Designing an antibody against a Rikenellaceae lipoyl-binding domain

How can antibody loops grip a surface that mixes exposed backbone, small nonpolar patches and charges of both signs? That is the problem posed by this site on a lipoyl-binding domain-containing protein from Rikenellaceae. All structures and binding changes here come from computation, and none has been observed experimentally.

Target sequence: MAEKQYDILETMHGCFQTTFSKKHLARKPWEPENPNHIKSNIPGTIVEVCVKEGQQVKAGDILIVFKAMKMNNNIRAAKDGKVLKIDVKEGDNVPNHTVMIEME

Starting antibody Fv: VH: QVQLVQSGAEVKKPGASVKVSCKASGYTFSNYLIHWVRQAPGQGLEWMGTILPILGSTNYAQKFQGRVSMTRDTSTSTVYMELSSLRYEDTAVYYCARRDAYYTSNVLWDESIKLSYWGQGTLVTVSS VL: QSVLTQPASVSGSPGQSITISCTGTSSDVGRFDYVSWYQQHPGKAPKLMIYEVSKRASGVSSRFSGSKSGNTASLTISGLQAEDEADYYCFSDGSSSGFVFGGGTKLTVL

A model of the two together, with the target as the first chain:
Amino acid sequence: MAEKQYDILETMHGCFQTTFSKKHLARKPWEPENPNHIKSNIPGTIVEVCVKEGQQVKAGDILIVFKAMKMNNNIRAAKDGKVLKIDVKEGDNVPNHTVMIEME
Amino acid sequence: QVQLVQSGAEVKKPGASVKVSCKASGYTFSNYLIHWVRQAPGQGLEWMGTILPILGSTNYAQKFQGRVSMTRDTSTSTVYMELSSLRYEDTAVYYCARRDAYYTSNVLWDESIKLSYWGQGTLVTVSS
Amino acid sequence: QSVLTQPASVSGSPGQSITISCTGTSSDVGRFDYVSWYQQHPGKAPKLMIYEVSKRASGVSSRFSGSKSGNTASLTISGLQAEDEADYYCFSDGSSSGFVFGGGTKLTVL
Repeated sequence: MAEKQYDILETMHGCFQTTFSKKHLARKPWEPENPNHIKSNIPGTIVEVCVKEGQQVKAGDILIVFKAMKMNNNIRAAKDGKVLKIDVKEGDNVPNHTVMIEME
Repeated sequence: QVQLVQSGAEVKKPGASVKVSCKASGYTFSNYLIHWVRQAPGQGLEWMGTILPILGSTNYAQKFQGRVSMTRDTSTSTVYMELSSLRYEDTAVYYCARRDAYYTSNVLWDESIKLSYWGQGTLVTVSS
Repeated sequence: QSVLTQPASVSGSPGQSITISCTGTSSDVGRFDYVSWYQQHPGKAPKLMIYEVSKRASGVSSRFSGSKSGNTASLTISGLQAEDEADYYCFSDGSSSGFVFGGGTKLTVL
């Protein structure tokens, strides 16, 4: 399970290598992720927060414009939901595995 | 090598439904967004919706809400688009396309809006 | 409900440059640098030409370039050739709830 996710990240051109730096023994899954937490998967900077707390979003909607490795990237909702809490602000430098948005 | 291979052409009567398949290969099927786009004869491209196979989550264009259903079968790496209550105006070529947005760690990571890989298209003709 | 407006047709002679516009709003084309352009020859699936406003897809000739000013993205084809005759579509976020293609532009090379 964790090995499958890790392999996917490696074949996706390097930016995913940093997401699992805390993974214990590579064979043991890190703590189960909260599926409602939107986390950074590499270090970067919050360029724009494109939603507000309480906002309804659909799968594919832009949540955050995130700058990493000299490129702006869109962080998008993976499913329909409502934004519960926004834990970052524009200009923040965030390390890997930072909770940025909590979904309901 | 990424490939999207669609089911063959179909002829349907008004009021019927059609289900078009799109079989993916050459990449990790579950993690990439798939778009459905149609093109009526002599007309432009029209976005219908998206599906993210790992979650089964969908987003449909308002025009098709209530008539379109997008599903997937991860064991066969196939997505489906079903359009119901067909009208003559639904005669079109239906395309699937893979978006270079991918899922990891509860996040869709999207470097750009680009549809790099397209299926060959499926002609659906609605006639009496 | 968002619409990206393109001219219905443009034409040019071999060797000339032409520009195809794609006008949206401040909430789609104007807000993000996420405009892409697709070329479609008759009977073929669309082919990605330009993404992120101005970046060429792999294998696309440097004769194709893209730009944006305000709410209008532009595709420019220099040194026009017969094989450039095709339909061209822009594609962008249409709003927080979807994506949208432009209406398409038929390029004729005379």

Numbering is sequential along each chain. Antibody residues are marked VH or VL, and unmarked residues belong to the target. Initially, CDR-H3 pairs with the backbone of the strand containing Asn74 and Arg76, CDR-H2 lies against Ala59 and Ala78, and VL reaches Glu48, Asn74 and Arg76. Each step is compared with the reference, the best design so far.

What happens on mutating VH leucine 108 to arginine?

Prediction: The modelled interface deteriorates sharply, so the reference stands. VH Leu108 hydrogen-bonds to Arg76 backbone to backbone and rests against Arg76 and Ala78. The variant has no reliable binding pose, plausibly because it puts a positive charge beside Arg76.

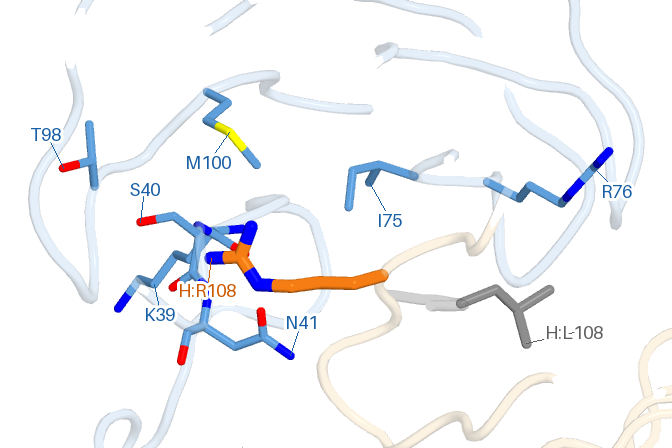
VH leucine 108 to arginine, overlaid on the earlier pose near Ile75 and Arg76, with the old side chain gray, the new orange and target residues blue. Throughout, dashed lines are the polar contacts of just the one model drawn; only those that persist from model to model count as bonds in the text.

How does VL serine 95 to lysine fare?

Prediction: Predicted affinity increases, and this becomes the reference. Neither side chain at this CDR-L3 position keeps a consistent contact with the target, so the contacts leave the gain unexplained.

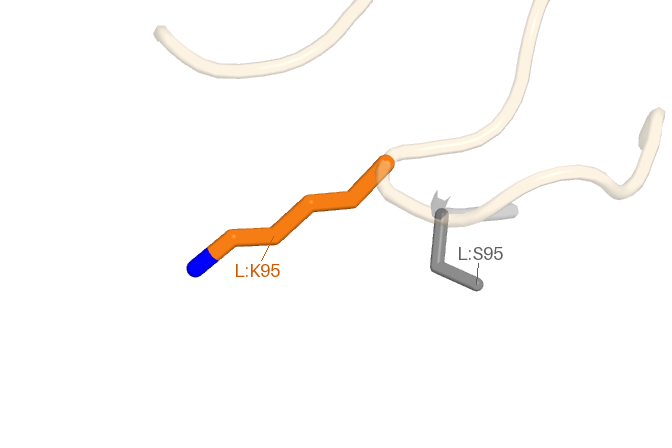
VL serine 95 to lysine, with no target residue close enough to draw.

What follows from VH leucine 52 to tyrosine?

Prediction: Predicted affinity decreases greatly, and the mutation is dropped. VH Leu52 in CDR-H2 sits against Ala78, whereas the tyrosine variant cannot be placed with confidence. The ring may be too large for this close approach.

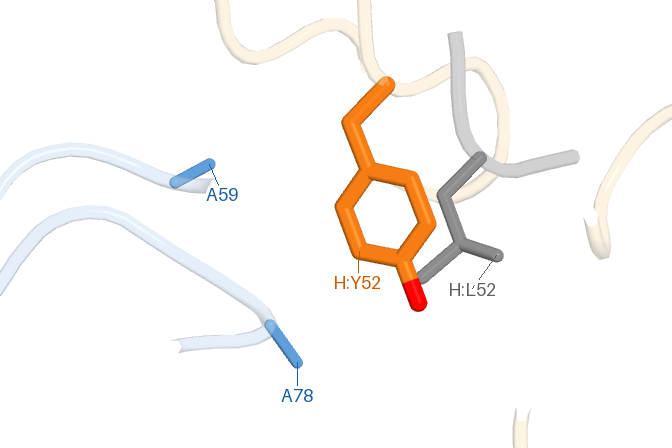
VH leucine 52 to tyrosine, beside Ala59 and Ala78.

What if VH serine 57 to methionine, VH leucine 108 to phenylalanine and VL phenylalanine 32 to proline are combined?

Prediction: The modelled interface deteriorates severely, and none is kept. In the reference, VH Ser57 hydrogen-bonds to the Ala78 backbone, VH Leu108 covers Arg76 and Ala78, and VL Phe32 touches Ile62. No dependable pose remains. A lost hydroxyl, added bulk or a constrained loop could each be responsible.

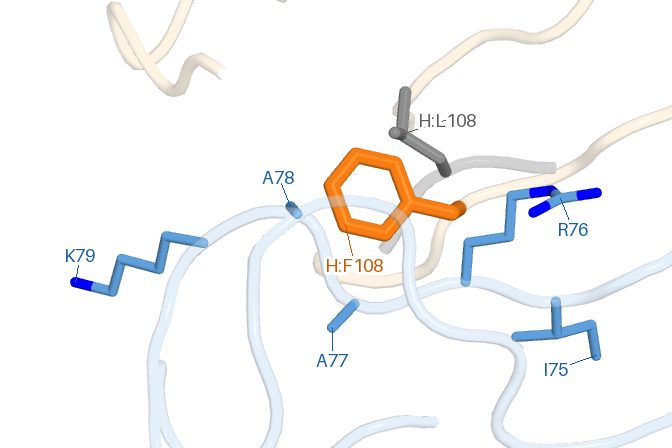
VH leucine 108 to phenylalanine, overlaid on the earlier pose near Arg76 and Ala78.

What does VH arginine 99 to serine do?

Prediction: The modelled interface improves, giving a new reference. VH Arg99 in CDR-H3 lies close to Arg76, while serine has no lasting target contact. Relief of charge repulsion probably outweighs the loss of hydrogen bonds from VH Asn106 to the backbone of Asn34 and Pro35.

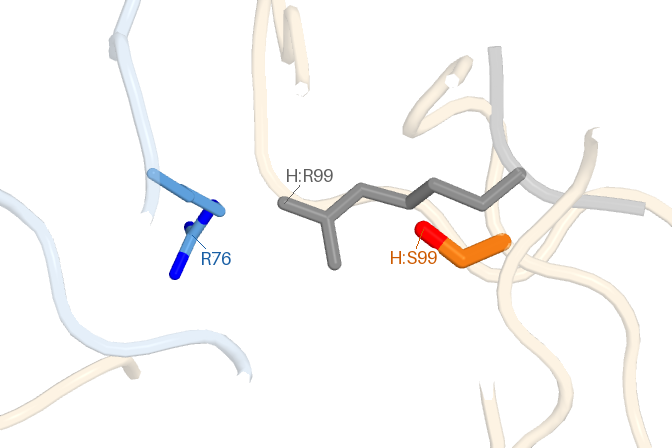
VH arginine 99 to serine, near Arg76.

How do VH threonine 58 to valine, VH asparagine 59 to aspartate and VH tryptophan 109 to threonine fare together?

Prediction: Predicted affinity decreases steeply, leaving the reference in place. VH Thr58 only grazes the target, but VH Asn59 hydrogen-bonds to the Ala59 backbone, and VH Trp109 spreads over Asn41, Phe66, Asn73 and Ile75. The variant finds no convincing pose. Aspartate lacks the amide's hydrogen-bond donor and threonine offers less nonpolar surface, though no single cause is isolated.

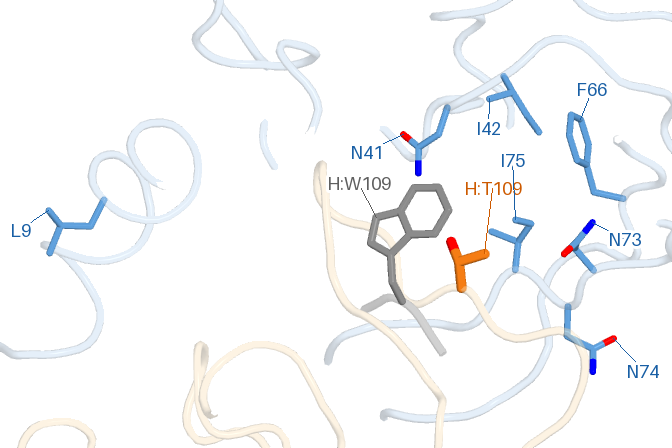
VH tryptophan 109 to threonine, near Asn41, Phe66, Asn73 and Ile75.

What is the effect of VH aspartate 110 to methionine?

Prediction: There is a large decrease in predicted affinity, so aspartate stays. Methionine keeps the backbone hydrogen bond to Asn74 but loses the salt bridge and packing with Arg76. Contacts shift elsewhere too, but the missing charge pair is the likeliest cause.

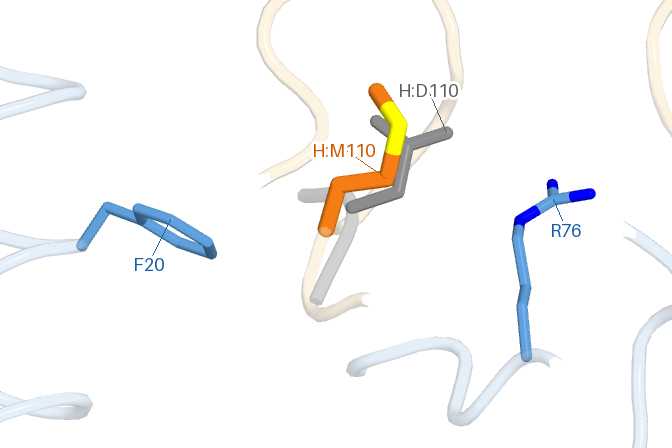
VH aspartate 110 to methionine near Phe20 and Arg76, with the old binder overlaid on the new pose.

What about VH tryptophan 109 to isoleucine?

Prediction: Predicted affinity increases, and the reference now carries VH Ile109. It keeps the contact with Asn73 while giving up Asn41, Phe66 and Ile75, and neighbouring VH Asp110 gains a hydrogen bond to Asn74. A smaller nonpolar side chain may let the loop settle better along the strand.

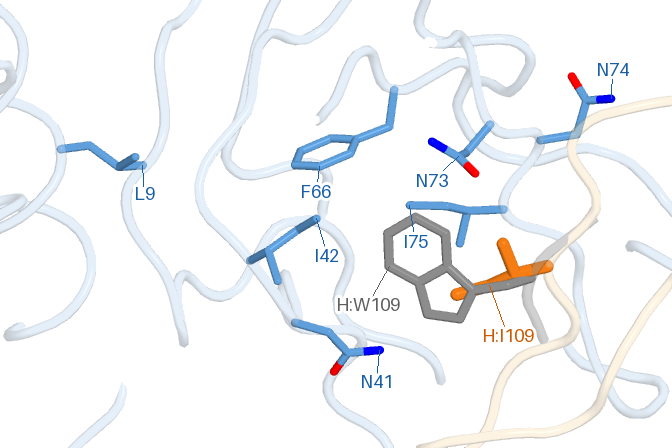
VH tryptophan 109 to isoleucine, near Asn41, Phe66, Asn73 and Ile75.

How does the design respond to VL phenylalanine 32 to tyrosine?

Prediction: The modelled interface deteriorates, and phenylalanine is retained. In this reference, the CDR-L1 ring lies against Val47, Glu48 and Val65. Tyrosine hydrogen-bonds to Glu48 but leaves both valines, suggesting that a bond exposed to water does not repay the lost nonpolar contact.

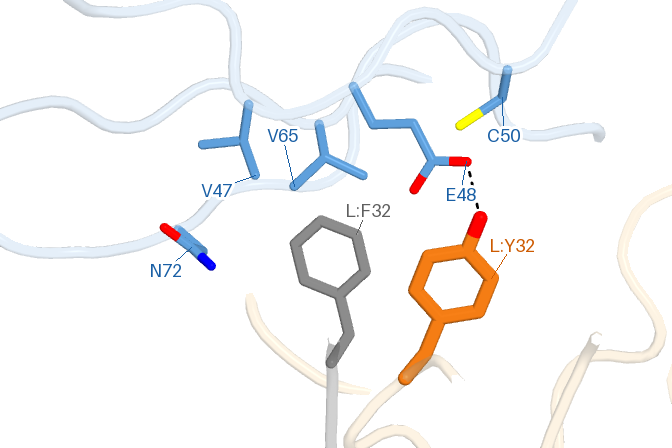
VL phenylalanine 32 to tyrosine, near Val47, Glu48 and Val65.

What comes of VH aspartate 100 to asparagine, VH serine 105 to aspartate and VH leucine 108 to isoleucine together?

Prediction: The modelled interface improves, and all three enter the reference. VH position 100 has no consistent target contact before or after, and VH Asp105 only brushes Asn41, to which serine was hydrogen-bonded. VH Ile108 preserves leucine's contacts, while VH Ile113 newly meets Arg76. Closer packing around Arg76 may help, but the credit cannot be divided among the mutations.

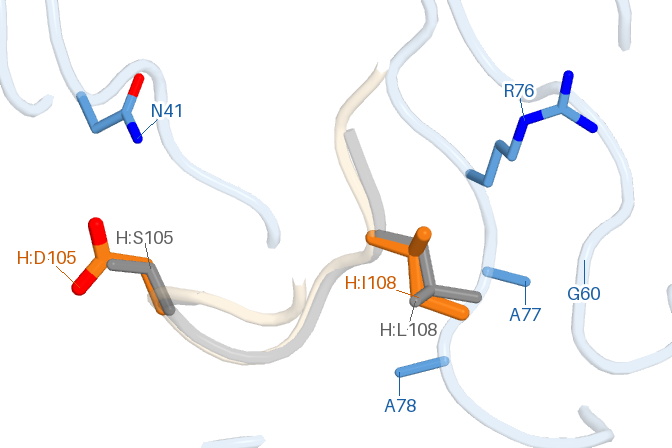
VH leucine 108 to isoleucine and VH serine 105 to aspartate, with Asn41, Arg76 and Ala78.

What happens with VH asparagine 59 to isoleucine?

Prediction: Predicted affinity decreases markedly, so asparagine remains. Isoleucine touches Ala59 but cannot hydrogen-bond to its backbone through the side chain. The contact with Lys58 disappears, as does that of VH Ser57 with Lys79. The amide probably helps position CDR-H2.

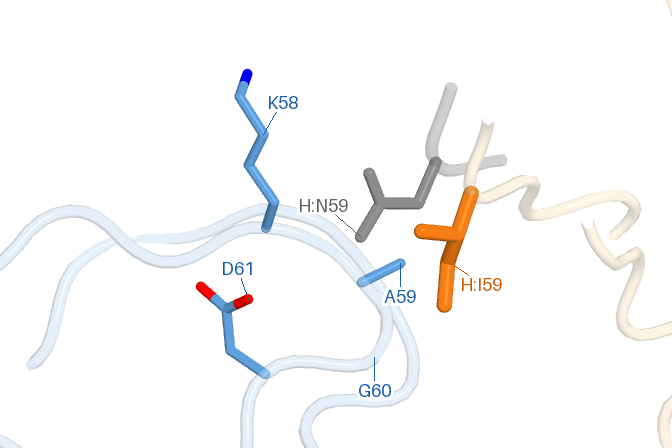
VH asparagine 59 to isoleucine, beside Lys58 and Ala59.

How does the combination of VH threonine 104 to serine, VH isoleucine 108 to arginine and VL tyrosine 34 to arginine perform?

Prediction: The modelled interface deteriorates drastically, and the reference holds. VH Thr104 has only a glancing contact with Asn41, but VH Ile108 covers Arg76 and Ala78, and VL Tyr34 touches Ile62 and hydrogen-bonds to Asn74. The variant has no trustworthy pose. VH Arg108 is a suspect, given its earlier result alone, although the other mutations may contribute.

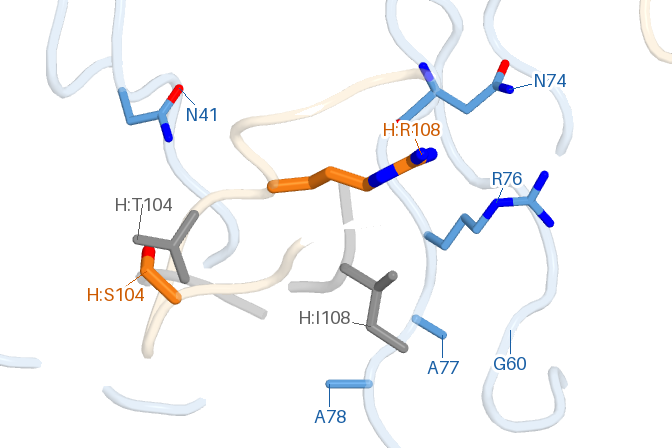
VH isoleucine 108 to arginine and VH threonine 104 to serine, overlaid on the earlier pose near Asn41, Arg76 and Ala78.

What does VH leucine 52 to arginine bring?

Prediction: A large decrease in predicted affinity rules it out. As with tyrosine, leucine's contact with Ala78 gives way to an uncertain pose. Both replacements are larger and more polar, suggesting that this spot suits a compact nonpolar group.

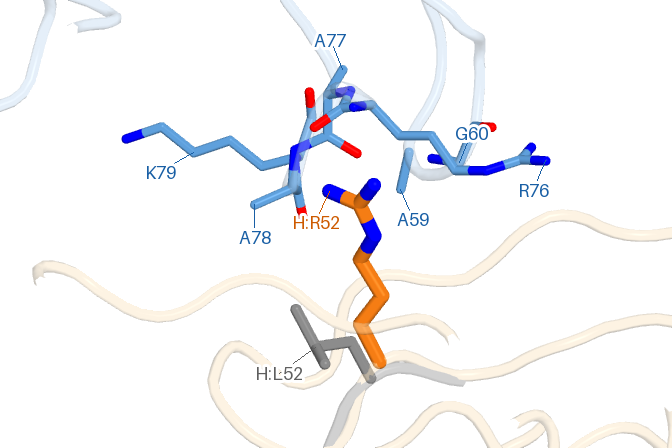
VH leucine 52 to arginine, overlaid on the earlier pose near Ala59, Arg76 and Ala78.

What results from VH leucine 55 to tyrosine, VH isoleucine 108 to valine and VH aspartate 110 to glutamate?

Prediction: The modelled interface deteriorates, and the set is discarded. VH Tyr55 adds Lys79 to leucine's Ala78 contact, and VH Val108 keeps isoleucine's contacts. VH Glu110 retains the salt bridge but no longer nestles against Arg76. VH Ile113 also leaves Arg76, and VL Tyr34 leaves Ile62. Looser packing may be the cause, with no one mutation identifiable as its source.

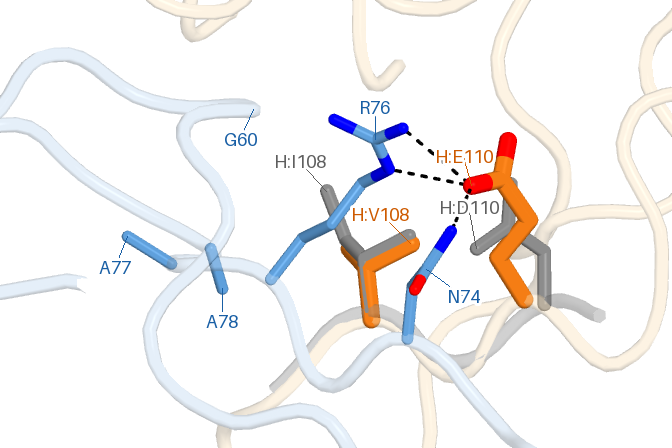
VH isoleucine 108 to valine and VH aspartate 110 to glutamate, near Asn74, Arg76 and Ala78.

The best design overall carries VL Lys95 with VH Ser99, Asn100, Asp105, Ile108 and Ile109. Its modelled interface is confidently placed and greatly improved over the start.

Final sequence: VH: QVQLVQSGAEVKKPGASVKVSCKASGYTFSNYLIHWVRQAPGQGLEWMGTILPILGSTNYAQKFQGRVSMTRDTSTSTVYMELSSLRYEDTAVYYCARSNAYYTDNVIIDESIKLSYWGQGTLVTVSS VL: QSVLTQPASVSGSPGQSITISCTGTSSDVGRFDYVSWYQQHPGKAPKLMIYEVSKRASGVSSRFSGSKSGNTASLTISGLQAEDEADYYCFSDGKSSGFVFGGGTKLTVL

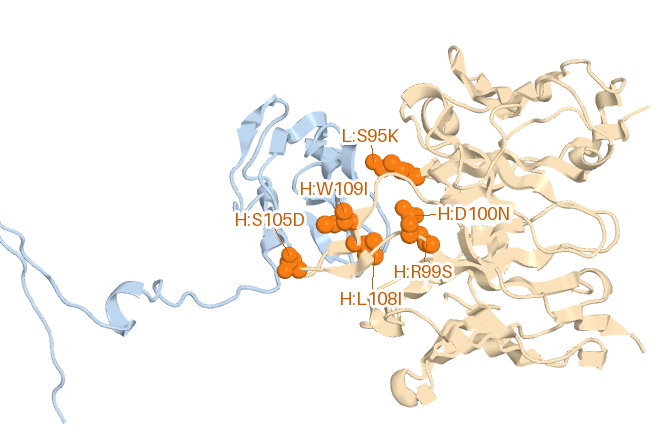
The final complex, with the target pale blue, the antibody pale orange and the changed side chains as orange spheres.

The predictions favor a binder built around Arg76. VH Asp110 and VL Asp93 supply salt bridges to it, VH Ile108, VH Ile113 and VL Phe99 pack around it, and the CDR-H3 backbone pairs with Asn74 and Arg76. They favor medium aliphatic side chains at VH positions 52, 108 and 109, and phenylalanine over tyrosine at VL position 32. VH Asn59 and VH Ser57 provide polar partners for the backbone of Ala59 and Ala78, while VL Tyr34 bonds to Asn74 and VL Arg31 pairs with Glu48. The changes they disfavor are arginine close to Arg76, large polar groups at VH position 52, and nonpolar replacements for VH Asn59 or VH Asp110.